# Side-chain swaps in an antibody Fv against a RelE/ParE family toxin

The target was a type II toxin-antitoxin system RelE/ParE family toxin from Gammaproteobacteria.

Target sequence: MYEVKFSKKASKAYKKLPGDVRIRIDQKLNYLRNSPRGPDTKKLAGMQNAYRTRVGTYRIVYEIEDEKLIVWIVDVGHRSSIYQ

Starting Fv, numbered sequentially along each chain: VH: QVQLVQSGAEVKKPGASVKVSCKASGYTFDQVEMHWVRQAPGQGLEWMGYIDAEDGETKYNEKFKGKATMTSDTSASTAYMELSSLRSDDTAVYYCARQFLFLRRFDYWGQGTTVTVSS VL: DIVMTQSPSTLSASVGDRVTITCKASQSVSNFLAWYQQKPGKAPKLLISDASTLQSGVPSRFSGSGSGTEFTLTISSLQPDDFATYFCQQGASTPYTFGQGTKLEIK

Predicted structure:
Amino acid sequence: MYEVKFSKKASKAYKKLPGDVRIRIDQKLNYLRNSPRGPDTKKLAGMQNAYRTRVGTYRIVYEIEDEKLIVWIVDVGHRSSIYQ
Amino acid sequence: QVQLVQSGAEVKKPGASVKVSCKASGYTFDQVEMHWVRQAPGQGLEWMGYIDAEDGETKYNEKFKGKATMTSDTSASTAYMELSSLRSDDTAVYYCARQFLFLRRFDYWGQGTTVTVSS
Amino acid sequence: DIVMTQSPSTLSASVGDRVTITCKASQSVSNFLAWYQQKPGKAPKLLISDASTLQSGVPSRFSGSGSGTEFTLTISSLQPDDFATYFCQQGASTPYTFGQGTKLEIK
Repeated sequence: MYEVKFSKKASKAYKKLPGDVRIRIDQKLNYLRNSPRGPDTKKLAGMQNAYRTRVGTYRIVYEIEDEKLIVWIVDVGHRSSIYQ
Repeated sequence: QVQLVQSGAEVKKPGASVKVSCKASGYTFDQVEMHWVRQAPGQGLEWMGYIDAEDGETKYNEKFKGKATMTSDTSASTAYMELSSLRSDDTAVYYCARQFLFLRRFDYWGQGTTVTVSS
Repeated sequence: DIVMTQSPSTLSASVGDRVTITCKASQSVSNFLAWYQQKPGKAPKLLISDASTLQSGVPSRFSGSGSGTEFTLTISSLQPDDFATYFCQQGASTPYTFGQGTKLEIK
């Protein structure tokens, strides 16, 4: 099982999410602890071990550190505010 | 090695106030919420609210607005809850409990602080 | 507020028994359901998160299942250390709410 941690940027963005969106984001984050490379995940080009997953029109951008079993959440937001 | 250590038991008279402390160790005091839960004698557990350990944002169960005030001292890794205008039905054990940001559950609990309000 | 109702309120059992405790929510809590064990004079201890995920250091005889509105905690072979009170807790919406508790007693 992976531990999930947030960058400072991602933590602030997460706290500003609408309540209904946050519920679905939290479900996805708990899922990532068990399956960080699930079927709804896309690896980001040009970055080592960086990924994106979707929650409706929102995106979670994260990096996987397999040696330490850590998933680093680096950004969270609406697809219009997340590049790519 | 995560540990939450609360201040000792308190006996108070009606109308007084009490401030309970909860000192955290064994983890970084960021990206966590410190929640407070009470357990009155013969009763179940009741969620009171939280304070965000990093930015000081609070959320209260509506039942305890005006009764409880939650604060924190990040440099001391300590959360506080003050109960004002104490009544006999405020007699309970008060726990601090940690939630990492998105978990929506309490992975670590303080040992509890018994507050007794009697005339 | 989401009401969490546990059954039974008290359960008498013997060492070695299989026991099941249920928790019903007044509306869907998805899988935001935790189970805690509490012994007299002690703080609650987290056993199960996300309805079915066993916490580190918790014996494998404990298991959880369910989603939405109905959840169960099962102890497959009761041990002397398991006599305690058990609470479910929903984390789907604030205020977070707990079941009233199930006291598991030695028969």

All structures and outcomes were computed rather than measured, with each effect judged by comparing predicted interfaces.

## Heavy-chain Phe102Ser

Serine replaced heavy-chain Phe102 in CDR-H3, whose ring lay among the target's Val4, Phe6, Tyr14, Asp26, Leu29, Asn30 and Arg33. Predicted binding was far weaker, and the starting design remained the incumbent. The mutant could not be placed reliably on the toxin, probably because a small polar side chain left this partly hydrophobic site unfilled.

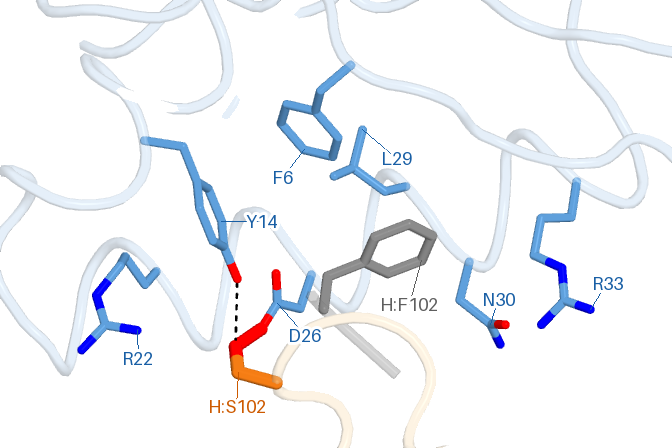
Heavy-chain Phe102Ser, with the old side chain gray, the new one orange and target residues, including Phe6, Tyr14 and Leu29, blue. Here and below, any dashes link polar atoms that lie close in one sampled model; only those that persist from model to model count as bonds in the text.

## Heavy-chain Phe100Lys

Heavy-chain Phe100, also in CDR-H3, rested against target Phe6 and was changed to lysine. The modelled interaction got stronger, making this mutant the incumbent.

Lys100 formed a salt bridge with target Glu3, which apparently outweighed the aromatic contact it replaced. Elsewhere, light-chain Asp50 traded its packing against target Asn30 for a salt bridge with Arg33. Heavy-chain Arg104 lost its packing against target Asp26, and heavy-chain Arg105 its hydrogen bond to target Asn30.

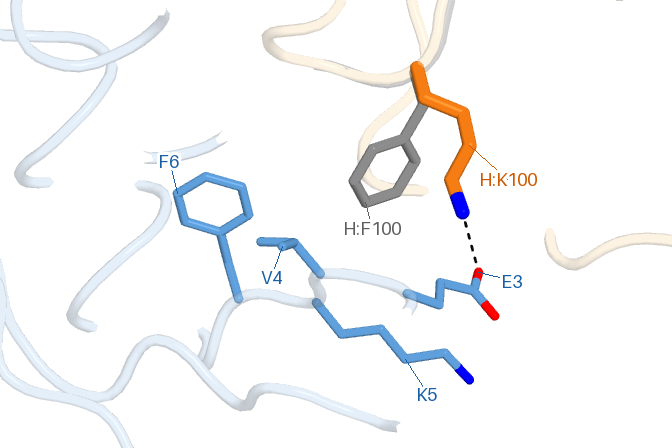
Heavy-chain Phe100Lys beside target Glu3, Val4, Lys5 and Phe6.

## Light-chain Ser30Leu

In CDR-L1, leucine replaced light-chain Ser30, which had hydrogen-bonded to target Gln27. The swap was predicted to boost binding and joined Lys100 in the incumbent.

Leu30 lay against target Ile23 and Gln27, while the bridge from light-chain Asp50 to target Arg33 disappeared. Covering a nonpolar patch of the helix was probably worth more than a hydrogen bond that water could also supply.

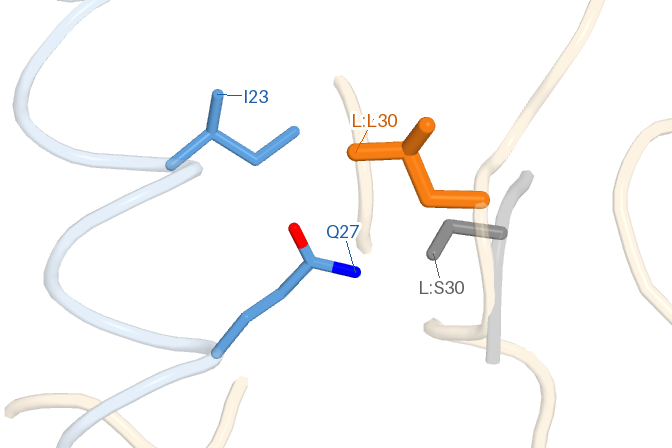
Light-chain Ser30Leu with target Ile23 and Gln27.

## Heavy-chain Arg104Leu

Heavy-chain Arg104 in CDR-H3 touched target Ile23 and formed a salt bridge with Asp26. With leucine there, predicted binding was much weaker, so the incumbent stood. No dependable arrangement of the complex emerged. Leucine offered nothing to a carboxylate, suggesting that nonpolar contact alone was insufficient here.

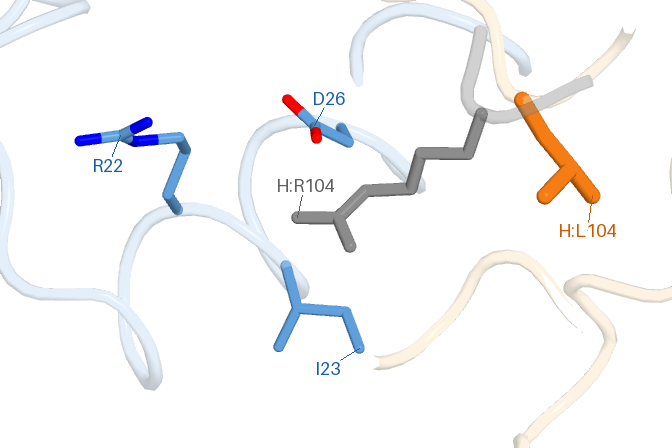
Heavy-chain Arg104Leu laid onto the earlier design's pose, with target Arg22, Ile23 and Asp26.

## Heavy-chain Phe102Asp

This mutant put aspartate at heavy-chain position 102, where phenylalanine spanned the target from Val4 and Phe6 on a strand to helical residues including Asp26 and Leu29. The modelled interaction became far weaker, and Phe102 stayed. The prediction gave no trustworthy binding mode. Besides removing the ring, the swap presumably brought a negative charge close to hydrophobic side chains and target Asp26.

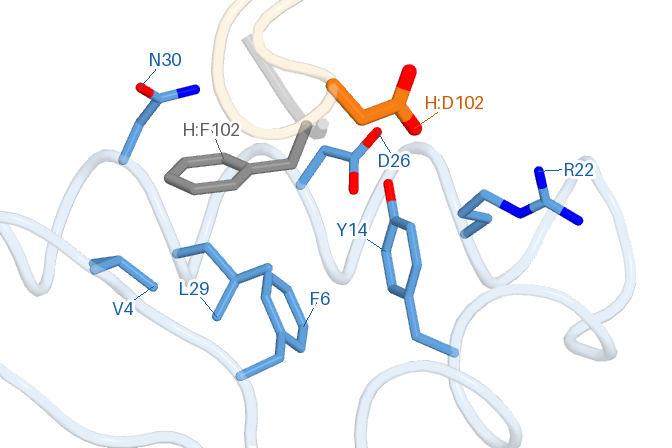
Heavy-chain Phe102Asp overlaid on the earlier pose, among target residues including Val4, Phe6, Asp26 and Leu29.

## Heavy-chain Leu101Gly

Glycine replaced heavy-chain Leu101, a CDR-H3 residue nestled against target Phe6, Tyr14 and Lys15. This was predicted to diminish binding greatly and was not kept. The Fv's position became uncertain. Losing the side chain removed its packing and may also have loosened the loop beside Phe102.

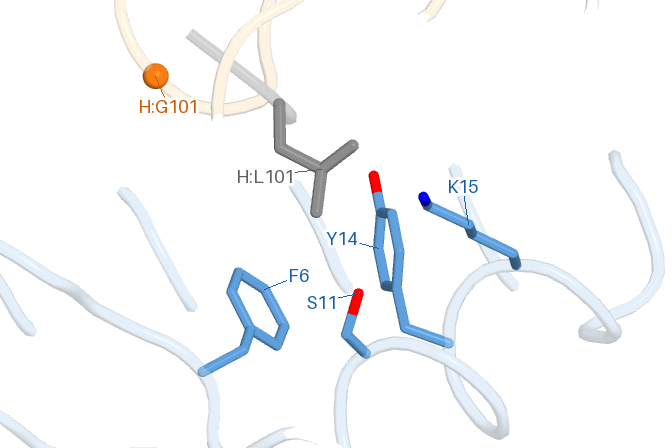
Heavy-chain Leu101Gly laid onto the earlier pose, with target Phe6, Ser11, Tyr14 and Lys15.

## Heavy-chain Arg104Trp

Tryptophan took the place of heavy-chain Arg104, the partner of target Ile23 and Asp26. Predicted binding was far weaker than for the incumbent, which was retained. The complex could not be modelled with confidence. The bulky, neutral indole probably fitted poorly and could not reproduce the salt bridge.

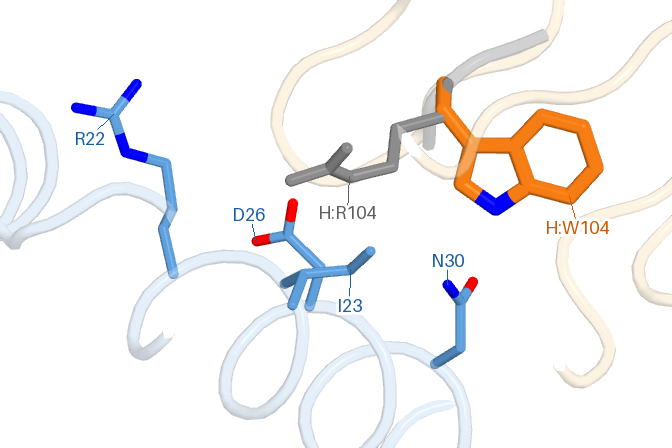
Heavy-chain Arg104Trp superimposed on the earlier pose, with target Arg22, Ile23, Asp26 and Asn30.

## Light-chain Phe32His

Light-chain Phe32 in CDR-L1, which covered target Ile23, Asp26 and Gln27, became histidine. The modelled interaction got weaker, and the swap was dropped.

His32 still touched target Ile23 and hydrogen-bonded to its backbone, but no longer lay against Asp26 or Gln27. Light-chain Asp50 gained a hydrogen bond to target Asn30. The added polar contacts apparently did not repay the loss of phenylalanine's broader coverage of the helix.

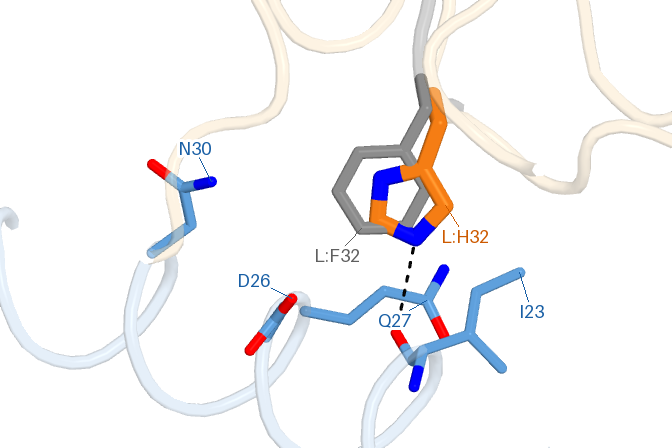
Light-chain Phe32His with target Ile23, Asp26, Gln27 and Asn30.

## Heavy-chain Arg104Tyr

Heavy-chain Arg104, lying against target Ile23 and paired with Asp26, was swapped for tyrosine. The change was predicted to diminish binding sharply, leaving the incumbent in place. No reliable docking resulted, so the phenolic hydroxyl seemed a poor substitute for arginine's charged tip.

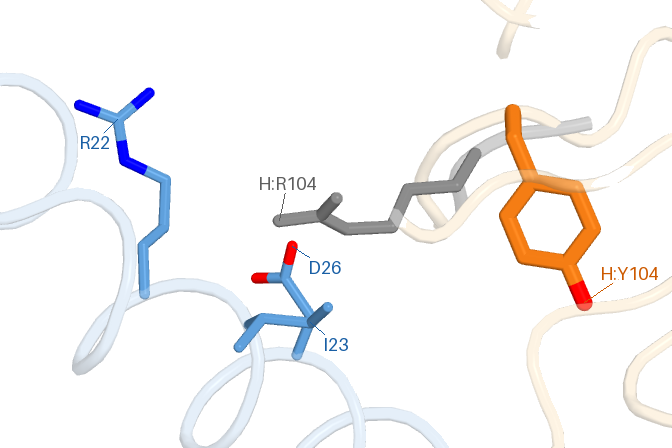
Heavy-chain Arg104Tyr overlaid on the earlier pose, near target Arg22, Ile23 and Asp26.

## Heavy-chain Arg104His

Histidine was tried in place of the same heavy-chain arginine, with its contacts to target Ile23 and Asp26. Predicted binding was weaker, and Arg104 was kept.

His104 sat against target Asp26 and hydrogen-bonded to it, but neither it nor light-chain Leu30 retained packing with target Ile23. The hydrogen bond may explain why histidine cost less than leucine, tryptophan or tyrosine, while still falling short of a salt bridge.

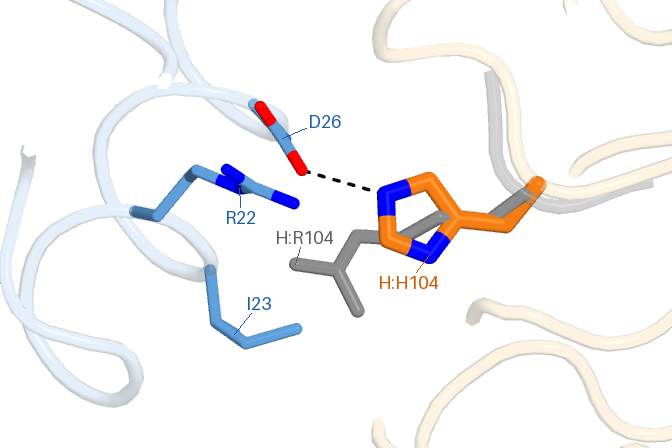
Heavy-chain Arg104His with target Arg22, Ile23 and Asp26.

## Heavy-chain Leu101Asn

Asparagine replaced heavy-chain Leu101, which contacted target Phe6, Tyr14 and Lys15. The modelled interaction got much weaker, so the incumbent held. The Fv shifted on the toxin, and Asn101 only grazed target Tyr14. Although close to leucine in size, the short polar amide was probably ill suited to covering the aromatic rings.

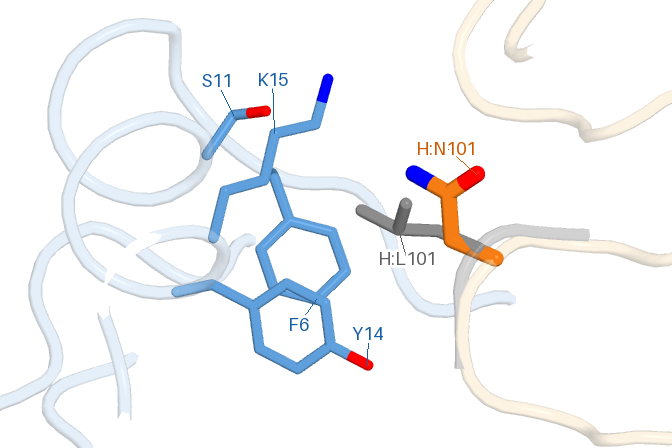
Heavy-chain Leu101Asn with target Phe6, Ser11, Tyr14 and Lys15.

## Heavy-chain Glu54Asp

Heavy-chain Glu54 in CDR-H2, in only marginal contact with target Ser11 and Lys15, was shortened to aspartate. Predicted binding was essentially unchanged, and the incumbent kept glutamate. Asp54 brushed the same residues, consistent with a peripheral position that tolerated either acid.

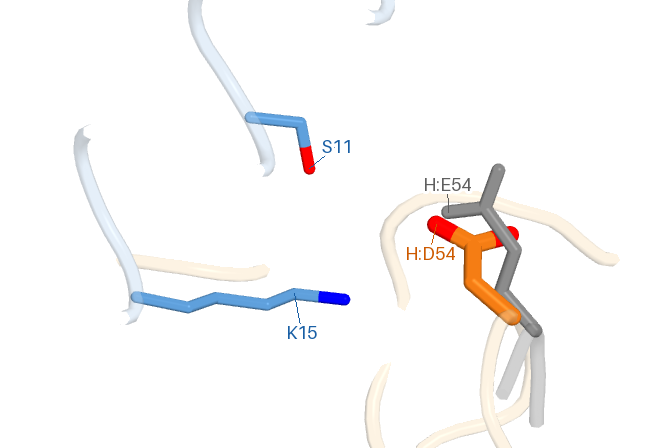
Heavy-chain Glu54Asp beside target Ser11 and Lys15.

## Heavy-chain Leu101Arg

Arginine replaced heavy-chain Leu101 at its site against target Phe6, Tyr14 and Lys15. Predicted binding was stronger, and the mutant became the incumbent.

Arg101 preserved the packing with target Phe6 and Tyr14 and added a hydrogen bond to Ser11, although its positive charge lay near Lys15. Heavy-chain Glu57 gained a salt bridge with that lysine, perhaps offsetting the repulsion. New hydrogen bonds also linked heavy-chain Glu54 to target Ser11 and light-chain Asp50 to target Asn30. Unlike glycine or asparagine, arginine was probably long enough to cover the rings while reaching a polar partner.

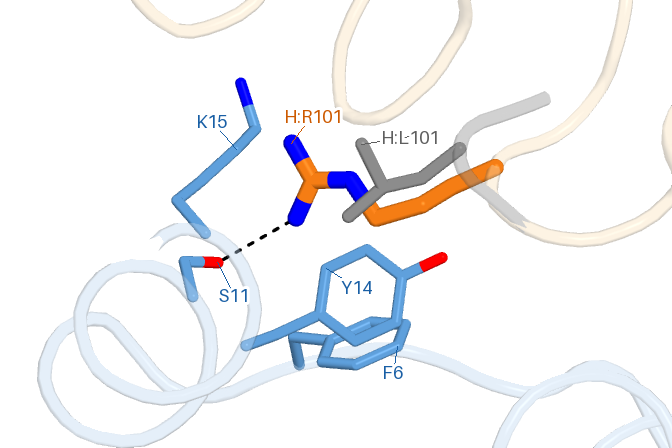
Heavy-chain Leu101Arg with target Phe6, Ser11, Tyr14 and Lys15.

## Heavy-chain Arg104Gln

Heavy-chain Arg104 now lay against both target Ile23 and its salt-bridge partner Asp26. Swapping it for glutamine made the modelled interaction far weaker, and the incumbent stayed. The mutant had no well-defined placement. Since glutamine can donate hydrogen bonds, that ability alone seemed insufficient without suitable geometry or charge.

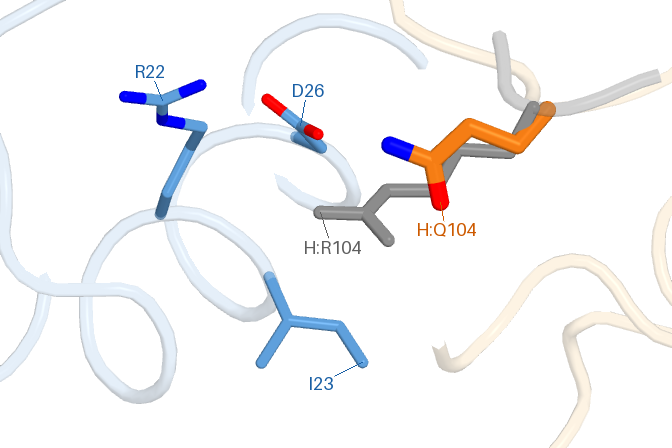
Heavy-chain Arg104Gln laid onto the earlier pose, with target Arg22, Ile23 and Asp26.

## Heavy-chain Gln31Asp

In CDR-H1, aspartate replaced heavy-chain Gln31, which leaned on target Phe6 and hydrogen-bonded to its backbone. The swap was predicted to diminish binding and was set aside. Asp31 lost these contacts and merely skimmed target Lys5. Its shorter reach, or its lack of an amide donor, probably prevented it from engaging the strand.

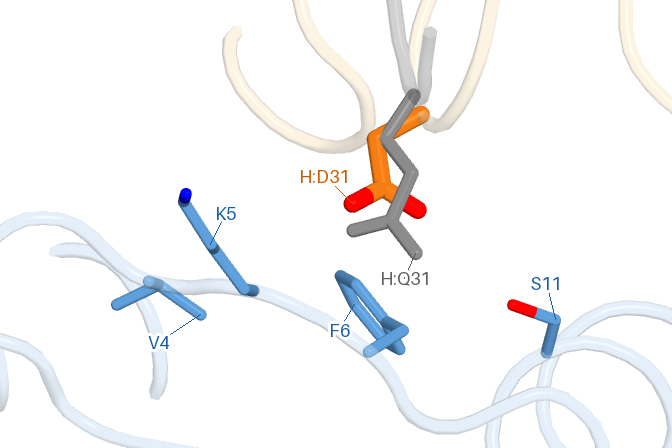
Heavy-chain Gln31Asp with target Val4, Lys5, Phe6 and Ser11.

## Heavy-chain Arg105Gly

Heavy-chain Arg105 in CDR-H3, which sat near the similarly charged target Arg33, became glycine. Predicted binding was far weaker, and arginine was retained. No credible complex was obtained. The contacts did not explain this loss, though glycine may have destabilized the loop's shape.

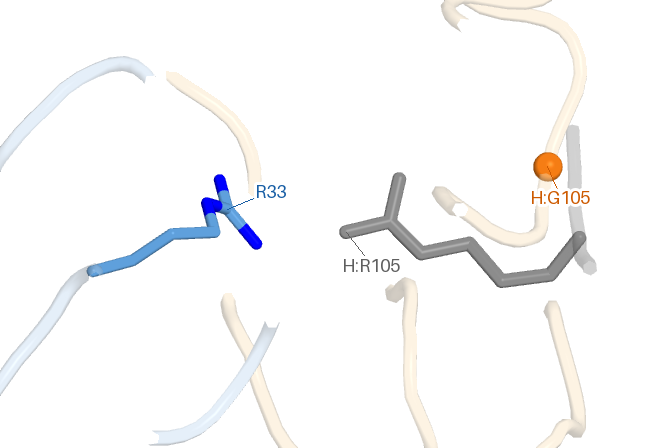
Heavy-chain Arg105Gly with target Arg33.

## Heavy-chain Phe100Lys and Leu101Arg with light-chain Ser30Leu

The best design overall carried these three swaps. Its predicted binding was far stronger than that of the starting Fv, and its interface was modelled with confidence.

Final sequence: VH: QVQLVQSGAEVKKPGASVKVSCKASGYTFDQVEMHWVRQAPGQGLEWMGYIDAEDGETKYNEKFKGKATMTSDTSASTAYMELSSLRSDDTAVYYCARQKRFLRRFDYWGQGTTVTVSS VL: DIVMTQSPSTLSASVGDRVTITCKASQSVLNFLAWYQQKPGKAPKLLISDASTLQSGVPSRFSGSGSGTEFTLTISSLQPDDFATYFCQQGASTPYTFGQGTKLEIK

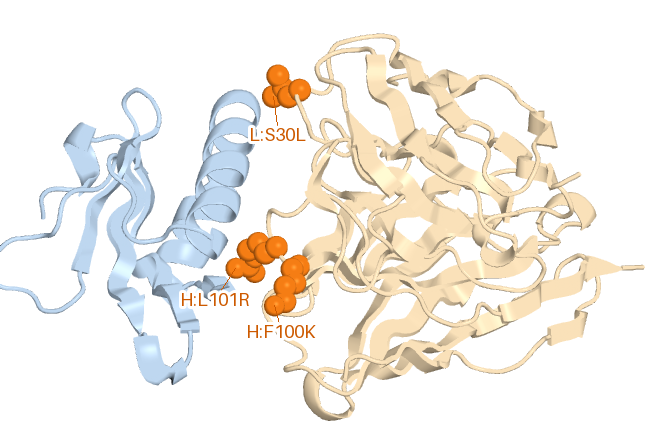
The whole final complex, with the target pale blue, the binder pale orange and the side chains that differ from the start as orange spheres.

## What the predictions favored against this toxin

The predictions favored an interface built around heavy-chain CDR-H3. Position 102 was best served by a large hydrophobic ring against target Val4, Phe6 and Leu29, and position 104 by arginine paired with target Asp26. Position 101 needed enough side chain to cover target Phe6 and Tyr14, with arginine also reaching Ser11. Lysine at position 100 suited target Glu3, and Arg105 appeared worth keeping despite its unclear role.

Around that core, the models favored heavy-chain Gln31 at the backbone of target Phe6, and nonpolar light-chain Leu30 and Phe32 over target Ile23. Acidic heavy-chain Asp52, Asp55 and Glu57 paired with target Lys15, although none was varied.

The swaps to avoid, by these predictions, were small polar residues at heavy-chain 102, glycine or asparagine at 101, glycine at 105, aspartate at 31, and every tested replacement of Arg104. On the light chain, giving up the broad packing of Phe32 for histidine's hydrogen bond was also disfavored.